# Nanobody design review: 2-hydroxychromene-2-carboxylate isomerase

Target, 2-hydroxychromene-2-carboxylate isomerase from Actinomycetota: MAATLYFDLGSPYVYLAVERLARFDLGDVRLRPVSLGALFKYTGRSSWGLGPDREGGMAEVERRAAEYGLPPVRWPEGWPGNYLRANRACVAAEEAGRLEPFVTTALRLAFVEGADLGGEEAYLEAARLVGLDPEAVRVRIEEQELKDRLREYTDAAHASGVVGVPTVQVGETLFWGDDRLEAAAAAANSSNKGEN

Starting nanobody, numbered sequentially along the chain: QVQLQESGGGLVQAGDSLRLSCTTSGSTFGIYQMGWFRQAPGEEREFGASIFVFGRTIYADSVKGRFTISRDNAKNTVYLQMNSLKAEDTAVYYCAASLPLRIRGSYYFDYWGQGTQVTVSS

The predicted pose of the binder on its target:
Amino acid sequence: MAATLYFDLGSPYVYLAVERLARFDLGDVRLRPVSLGALFKYTGRSSWGLGPDREGGMAEVERRAAEYGLPPVRWPEGWPGNYLRANRACVAAEEAGRLEPFVTTALRLAFVEGADLGGEEAYLEAARLVGLDPEAVRVRIEEQELKDRLREYTDAAHASGVVGVPTVQVGETLFWGDDRLEAAAAAANSSNKGEN
Amino acid sequence: QVQLQESGGGLVQAGDSLRLSCTTSGSTFGIYQMGWFRQAPGEEREFGASIFVFGRTIYADSVKGRFTISRDNAKNTVYLQMNSLKAEDTAVYYCAASLPLRIRGSYYFDYWGQGTQVTVSS
């Protein structure tokens, strides 16, 4: 059964999940960009990075990164910011068949190097690193079709019950959190038995 | 396929300096992370230093303060400046690189050079 991972590039939990995907037998995982800001609005929530839980949340992300054997986290200056353009760059990368390497690269630029994905330098460098033309990406992400596509992705995810990221969907079941990947893999494998 | 070519190894005296270079070629993608590892006779390969595309560096405690990693993205080259060399720095030094395409467990390096010998006599 195919799995879908819903993500927003501004989320450190998305970074943690993406770095661990290969450790689990999830098969081919479809990556689907959404706007976490829109999901917050739809559900009346806000980022813990803007509230009193900021320091505790950052420490927990750092603890998980160490537990997973990832490099020490370096937080982008001004995190959390506005990641709509970076998420639209994911849609452009998807059109070019480069979505997975683009997402991985962008998250590493953000949370290993501390680059600000709210600024074009970071997500255009991710594009260059994966063989995309940065100028073509810059133009494409401002076109109405891409703005509409990200909105459509976000609205469809919300209609399916997605309220946060990362969320892995297997069939009708949702697994919200970077710490739910094992459970998602178990669900995907229990339904991988085809007729043979 | 990415090819890595180390150079600059050799025999030096304790206290000397040496600069290693590694040039990458053959990639259709940019090189995200580059690093130097080393392997002394009879030992496991150990991490020395790495550098990311925007210049973040990571050093092993055993070399911190003595070794400096740098990269020149225009030349696809990474350098390891090794100062105040000690006999225990004697090893084969391997250049490593990762592309943005791959996630491999807790380790991000997909490609490795052939290695260059550094020998520090006491």

All structures and binding effects here were computed rather than measured, and could be mistaken.

## 1. Position 56

Replacing the binder's arginine 56 with asparagine was predicted to weaken binding. In CDR2, Arg56 had hydrogen-bonded to the backbone of target Pro72 and Val112 and lain against Val112 and the like-charged Arg74. The candidate had no reliable pose, perhaps because asparagine was too short to reach those backbone groups.

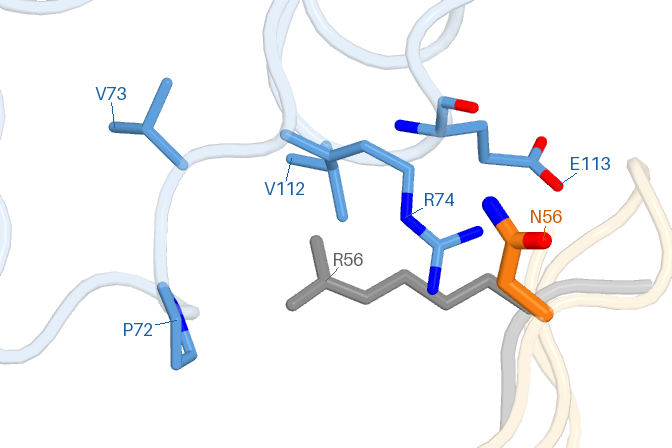
Arginine 56 (gray) to asparagine (orange), overlaid on the earlier pose, with target Pro72, Arg74 and Val112 in blue. Each close-up shows one of several predicted models, with close polar atoms joined by dashes; a bond that most other predictions lack is treated as absent in the text.

## 2. Position 29

For phenylalanine 29 to serine, the prediction was a large improvement over the incumbent. In CDR1, Phe29 had rested on target Arg98, Val130 and Gly131. Ser29 instead made a backbone hydrogen bond to target Arg128, while binder Gly30 lost its backbone bond to target Leu129. Shedding the ring may have let the loop settle more comfortably. Ser29 was carried forward.

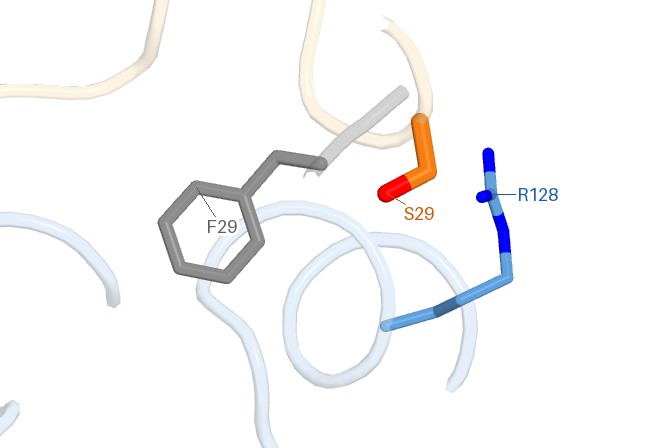
Phenylalanine 29 to serine beside target Arg128, with the old binder overlaid on the new pose.

## 3. Position 55

With glycine 55 changed to valine, the modelled complex bound far less tightly than the incumbent. The Gly55 backbone had hydrogen-bonded to target Glu113, and the candidate could not be placed with confidence. Glycine permits backbone angles that branched valine resists, and CDR2 probably needed that freedom.

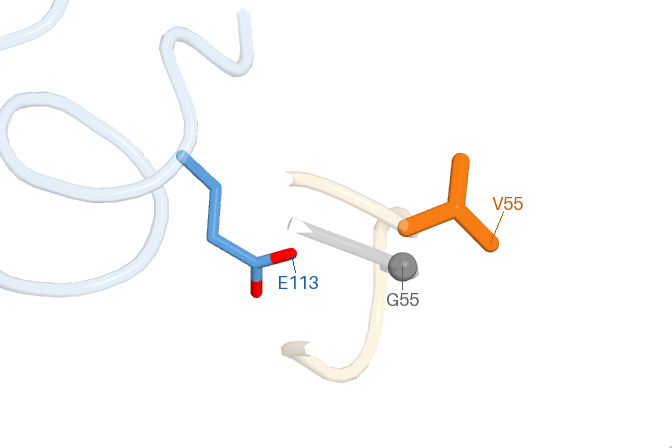
Glycine 55 to valine beside target Glu113.

## 4. Position 100

Proline 100 to glutamate came out far worse than the incumbent in the prediction. In CDR3, Pro100 had sat against target Thr105, Leu129 and Val130, a largely nonpolar helical patch. No dependable pose emerged. A carboxylate would be costly to bury there, and proline's restraint on the loop was also gone.

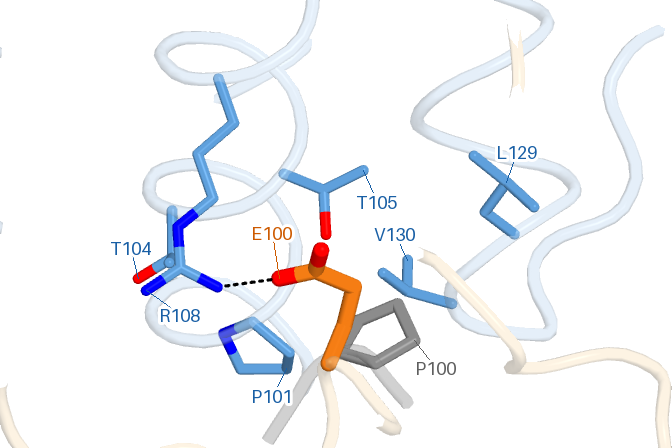
Proline 100 to glutamate near target Thr105, Leu129 and Val130.

## 5. Position 102

The computed effect of arginine 102 to phenylalanine was roughly neutral. Neither residue held a steady target contact from this CDR3 position, which plausibly explained the indifference. Binder Ser106 gained contact with target Pro71, but the incumbent stayed.

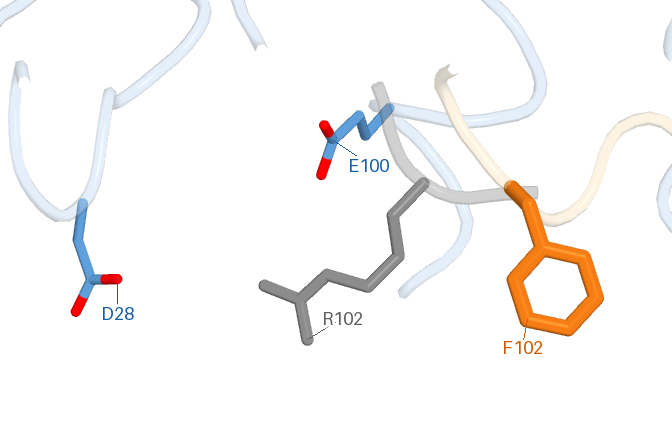
Arginine 102 to phenylalanine, with target Asp28 and Glu100.

## 6. Position 53

Introducing valine 53 to leucine was expected to weaken binding sharply. Val53, in CDR2, had nestled against target Leu129, whereas the candidate found no convincing pose. Both side chains are hydrophobic, so leucine's extra length or different branching was the likelier problem.

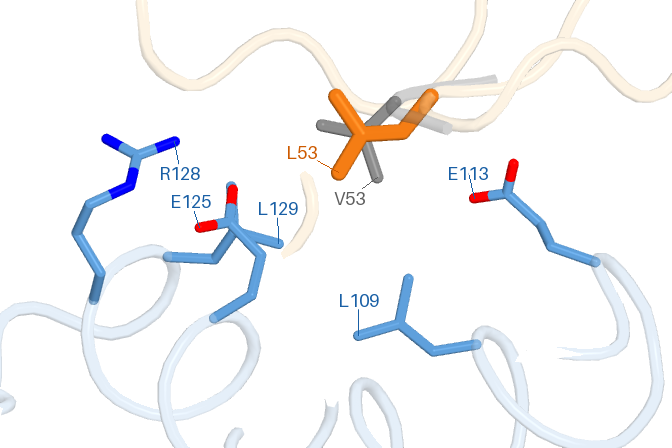
Valine 53 to leucine near target Leu109, Glu113 and Leu129.

## 7. Positions 100 and 101

For proline 100 to lysine together with leucine 101 to tryptophan, the prediction was far weaker binding. Pro100 had covered target Thr105, Leu129 and Val130, while Leu101 only grazed target Pro101 and Thr104. The candidate's pose was uncertain. Losing proline again was a plausible cause, but tryptophan's share could not be separated.

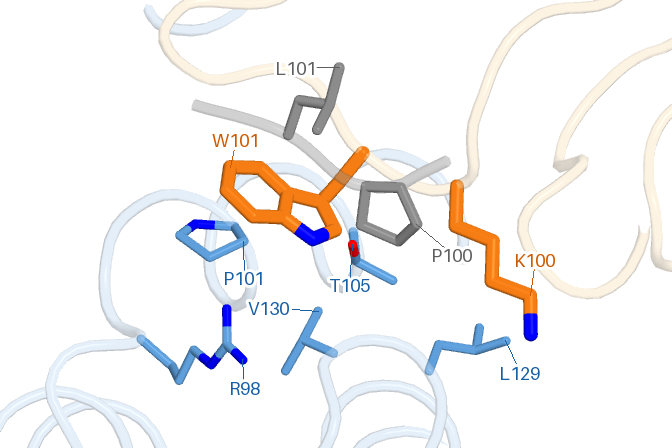
Proline 100 to lysine and leucine 101 to tryptophan near target Pro101, Thr105, Leu129 and Val130.

## 8. Position 56

The arginine 56 to leucine candidate was modelled as binding far less tightly than the incumbent. Leu56 lay against target Arg74, Val112 and Glu113, but its side chain could not make arginine's hydrogen bonds to the Pro72 and Val112 backbone. Together with the asparagine result, this suggested that a long hydrogen-bond donor mattered more than relieving repulsion from Arg74.

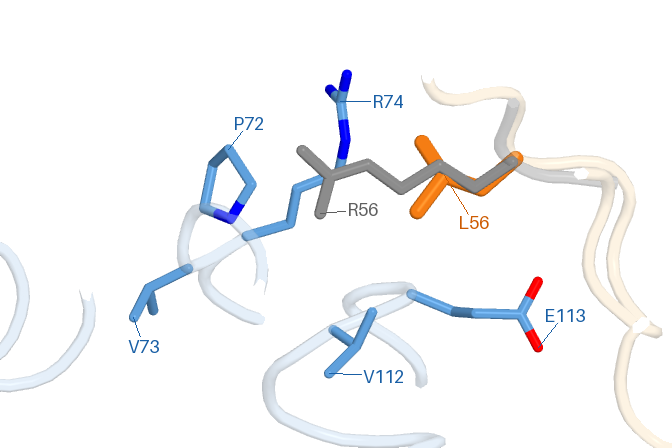
Arginine 56 to leucine near target Pro72, Arg74, Val112 and Glu113.

## 9. Position 53

Valine 53 to alanine compared unfavorably with the incumbent in predicted binding. Ala53 made a backbone hydrogen bond to target Glu113, and binder Ser106 picked up target Pro71, but valine's contact with target Leu129 disappeared. With both larger and smaller residues faring worse, the site appeared closely fitted to valine.

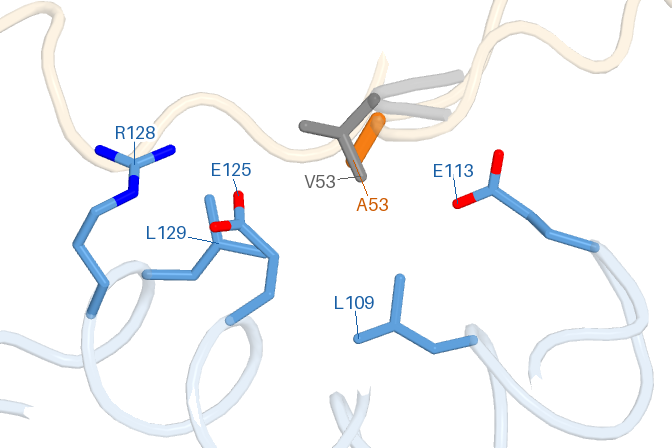
Valine 53 to alanine near target Glu113 and Leu129.

## 10. Position 100

The predicted effect of proline 100 to tryptophan was a large reduction in binding. Proline's seat on target Thr105, Leu129 and Val130 gave way to an unresolved pose. Acidic, basic and aromatic replacements had now all fared badly, suggesting a need for proline's compact, rigid ring that hydrophobicity alone could not meet.

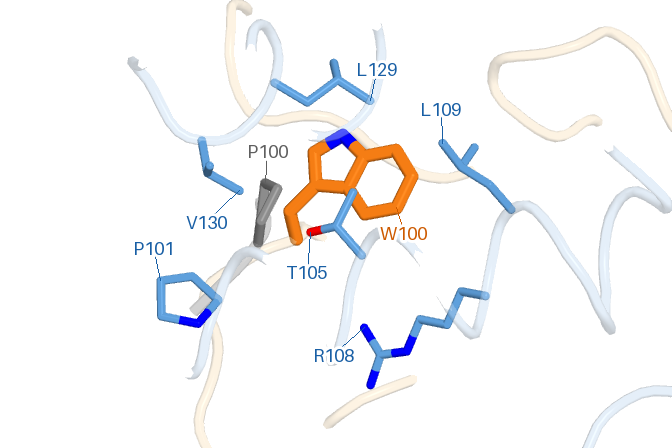
Proline 100 to tryptophan near target Thr105, Leu129 and Val130.

## 11. Position 32

Changing tyrosine 32 to phenylalanine was expected to leave binding about the same. Tyr32, in CDR1, had leaned on target Arg108 and Leu109. Phe32 kept those contacts and added Thr105, while binder Ser106 met target Pro71. The hydroxyl seemed dispensable, and the incumbent remained.

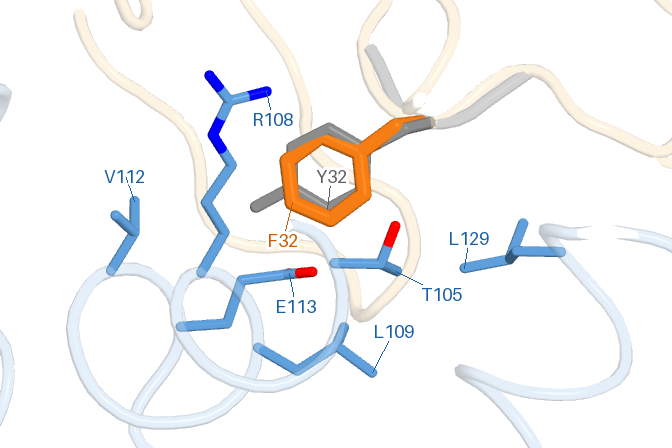
Tyrosine 32 to phenylalanine beside target Thr105, Arg108 and Leu109.

## 12. Position 32

For tyrosine 32 to glutamate, the prediction was a steep loss of binding. Although glutamate could in principle pair with target Arg108, no trustworthy pose resulted. Since phenylalanine had been tolerated, the aromatic face against target Arg108 and Leu109 was probably what counted.

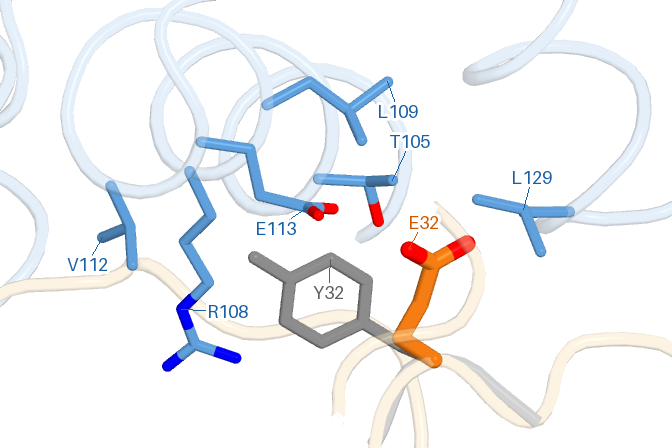
Tyrosine 32 to glutamate, overlaid on the earlier pose, beside target Arg108 and Leu109.

## 13. Positions 54 and 105

With phenylalanine 54 to leucine and glycine 105 to proline, the modelled complex bound more tightly than the incumbent. In CDR2, Leu54 kept contact with target Leu109 and Glu113, including the backbone hydrogen bond to Glu113, but gave up Ala115 and Glu125. In CDR3, Pro105 only brushed target Glu19, Ala22 and Arg108, as glycine had, while binder Arg104 gained a backbone hydrogen bond to Arg108.

Leucine may have fitted more easily, or proline may have steadied its loop, but neither was tested alone. Both were carried forward.

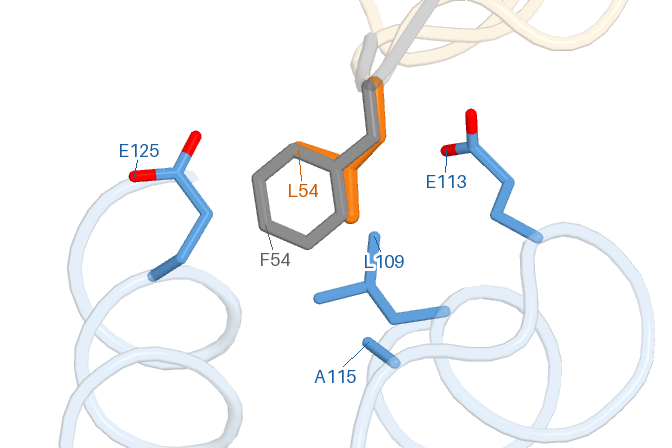
Phenylalanine 54 to leucine beside target Leu109, Glu113, Ala115 and Glu125.

## 14. Position 102

Arginine 102 to glycine came out ahead of the incumbent in predicted binding. Arg102 had skimmed target Glu100, and Gly102 only skimmed target Pro101 and Thr104, so contacts did not explain the gain. Because phenylalanine had been neutral, reduced bulk or backbone freedom seemed likelier than charge removal. Gly102 was retained.

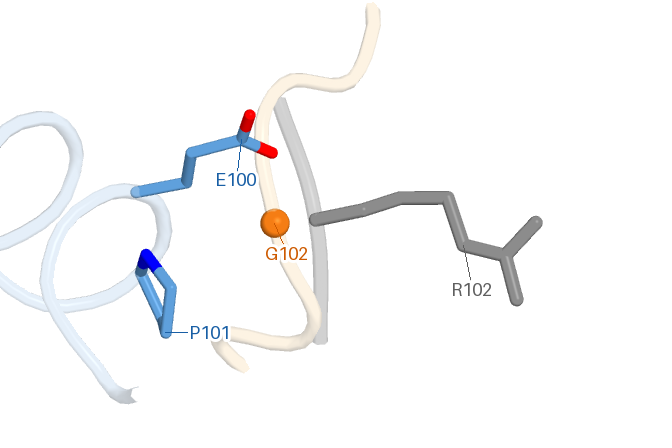
Arginine 102 to glycine near target Glu100 and Pro101.

## 15. Position 54

The computed effect of leucine 54 to tryptophan was a severe drop in binding. Trp54 kept leucine's contacts and spread onto target Ala115, Glu121, Ala122 and Glu125, but binder Pro100 lost target Leu129. The large ring may have shifted the nanobody, trading a valuable hydrophobic contact for a partly acidic surface.

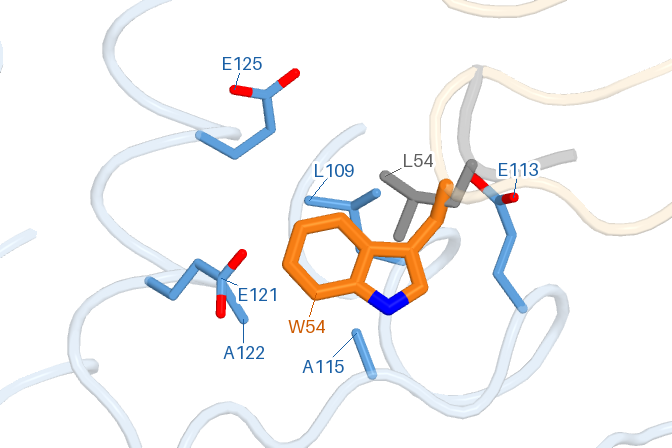
Leucine 54 to tryptophan near target Leu109, Glu113, Ala115, Glu121, Ala122 and Glu125.

## 16. Position 106

Replacing serine 106 with isoleucine was predicted to improve binding. In CDR3, Ser106 had hydrogen-bonded to target Glu19. Ile106 instead settled against target Pro71 and Arg108, while binder Tyr107 lost contact with Pro71. Covering the proline ring and arginine's hydrocarbon stem probably outweighed the polar bond. This candidate became the incumbent.

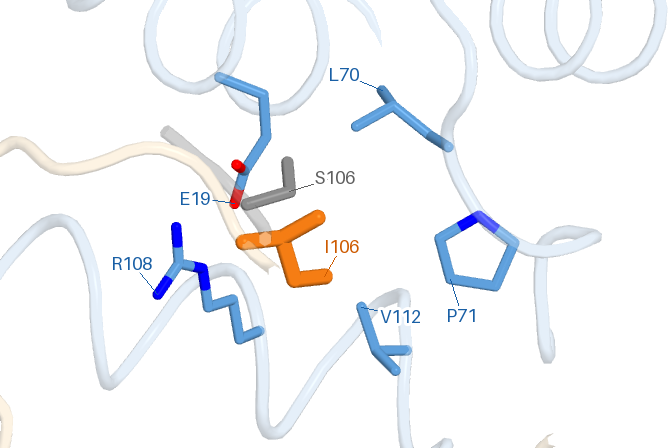
Serine 106 to isoleucine near target Glu19, Pro71 and Arg108.

## The resulting design

The best design overall carried Ser29, Leu54, Gly102, Pro105 and Ile106. It had a confidently modelled interface and was predicted to bind far better than the starting nanobody.

Final sequence: QVQLQESGGGLVQAGDSLRLSCTTSGSTSGIYQMGWFRQAPGEEREFGASIFVLGRTIYADSVKGRFTISRDNAKNTVYLQMNSLKAEDTAVYYCAASLPLGIRPIYYFDYWGQGTQVTVSS

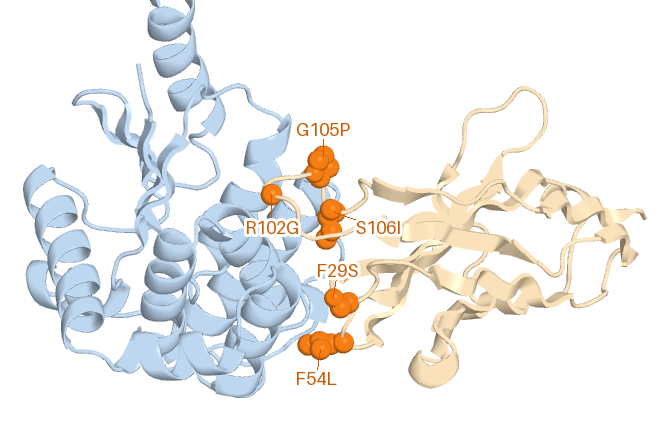
The final complex, with the target pale blue, the binder pale orange and side chains differing from the start as orange spheres.

## What the predictions favored

The modelled interface centered on two helical stretches of the target, Arg108 to Glu113 and Arg128 to Val130, flanked by the Pro71 to Arg74 loop. Against target Leu129 and Val130, the predictions favored compact nonpolar binder residues, Val53 and Pro100. Target Arg108 suited an aromatic ring at binder position 32 and, together with target Pro71, a branched hydrophobe at 106.

Target Glu113 took backbone hydrogen bonds from binder Leu54, Gly55 and Arg56, and the long Arg56 side chain reached the backbone of target Pro72 and Val112. Small residues were favored at binder positions 29 and 102. Binder Leu54 and Pro105 were supported as a pair.

The predictions argued against resizing Val53, replacing Gly55, Arg56 or Pro100, putting an acid at 32, or enlarging 54 to tryptophan. A broader contact patch did not by itself bring tighter predicted binding.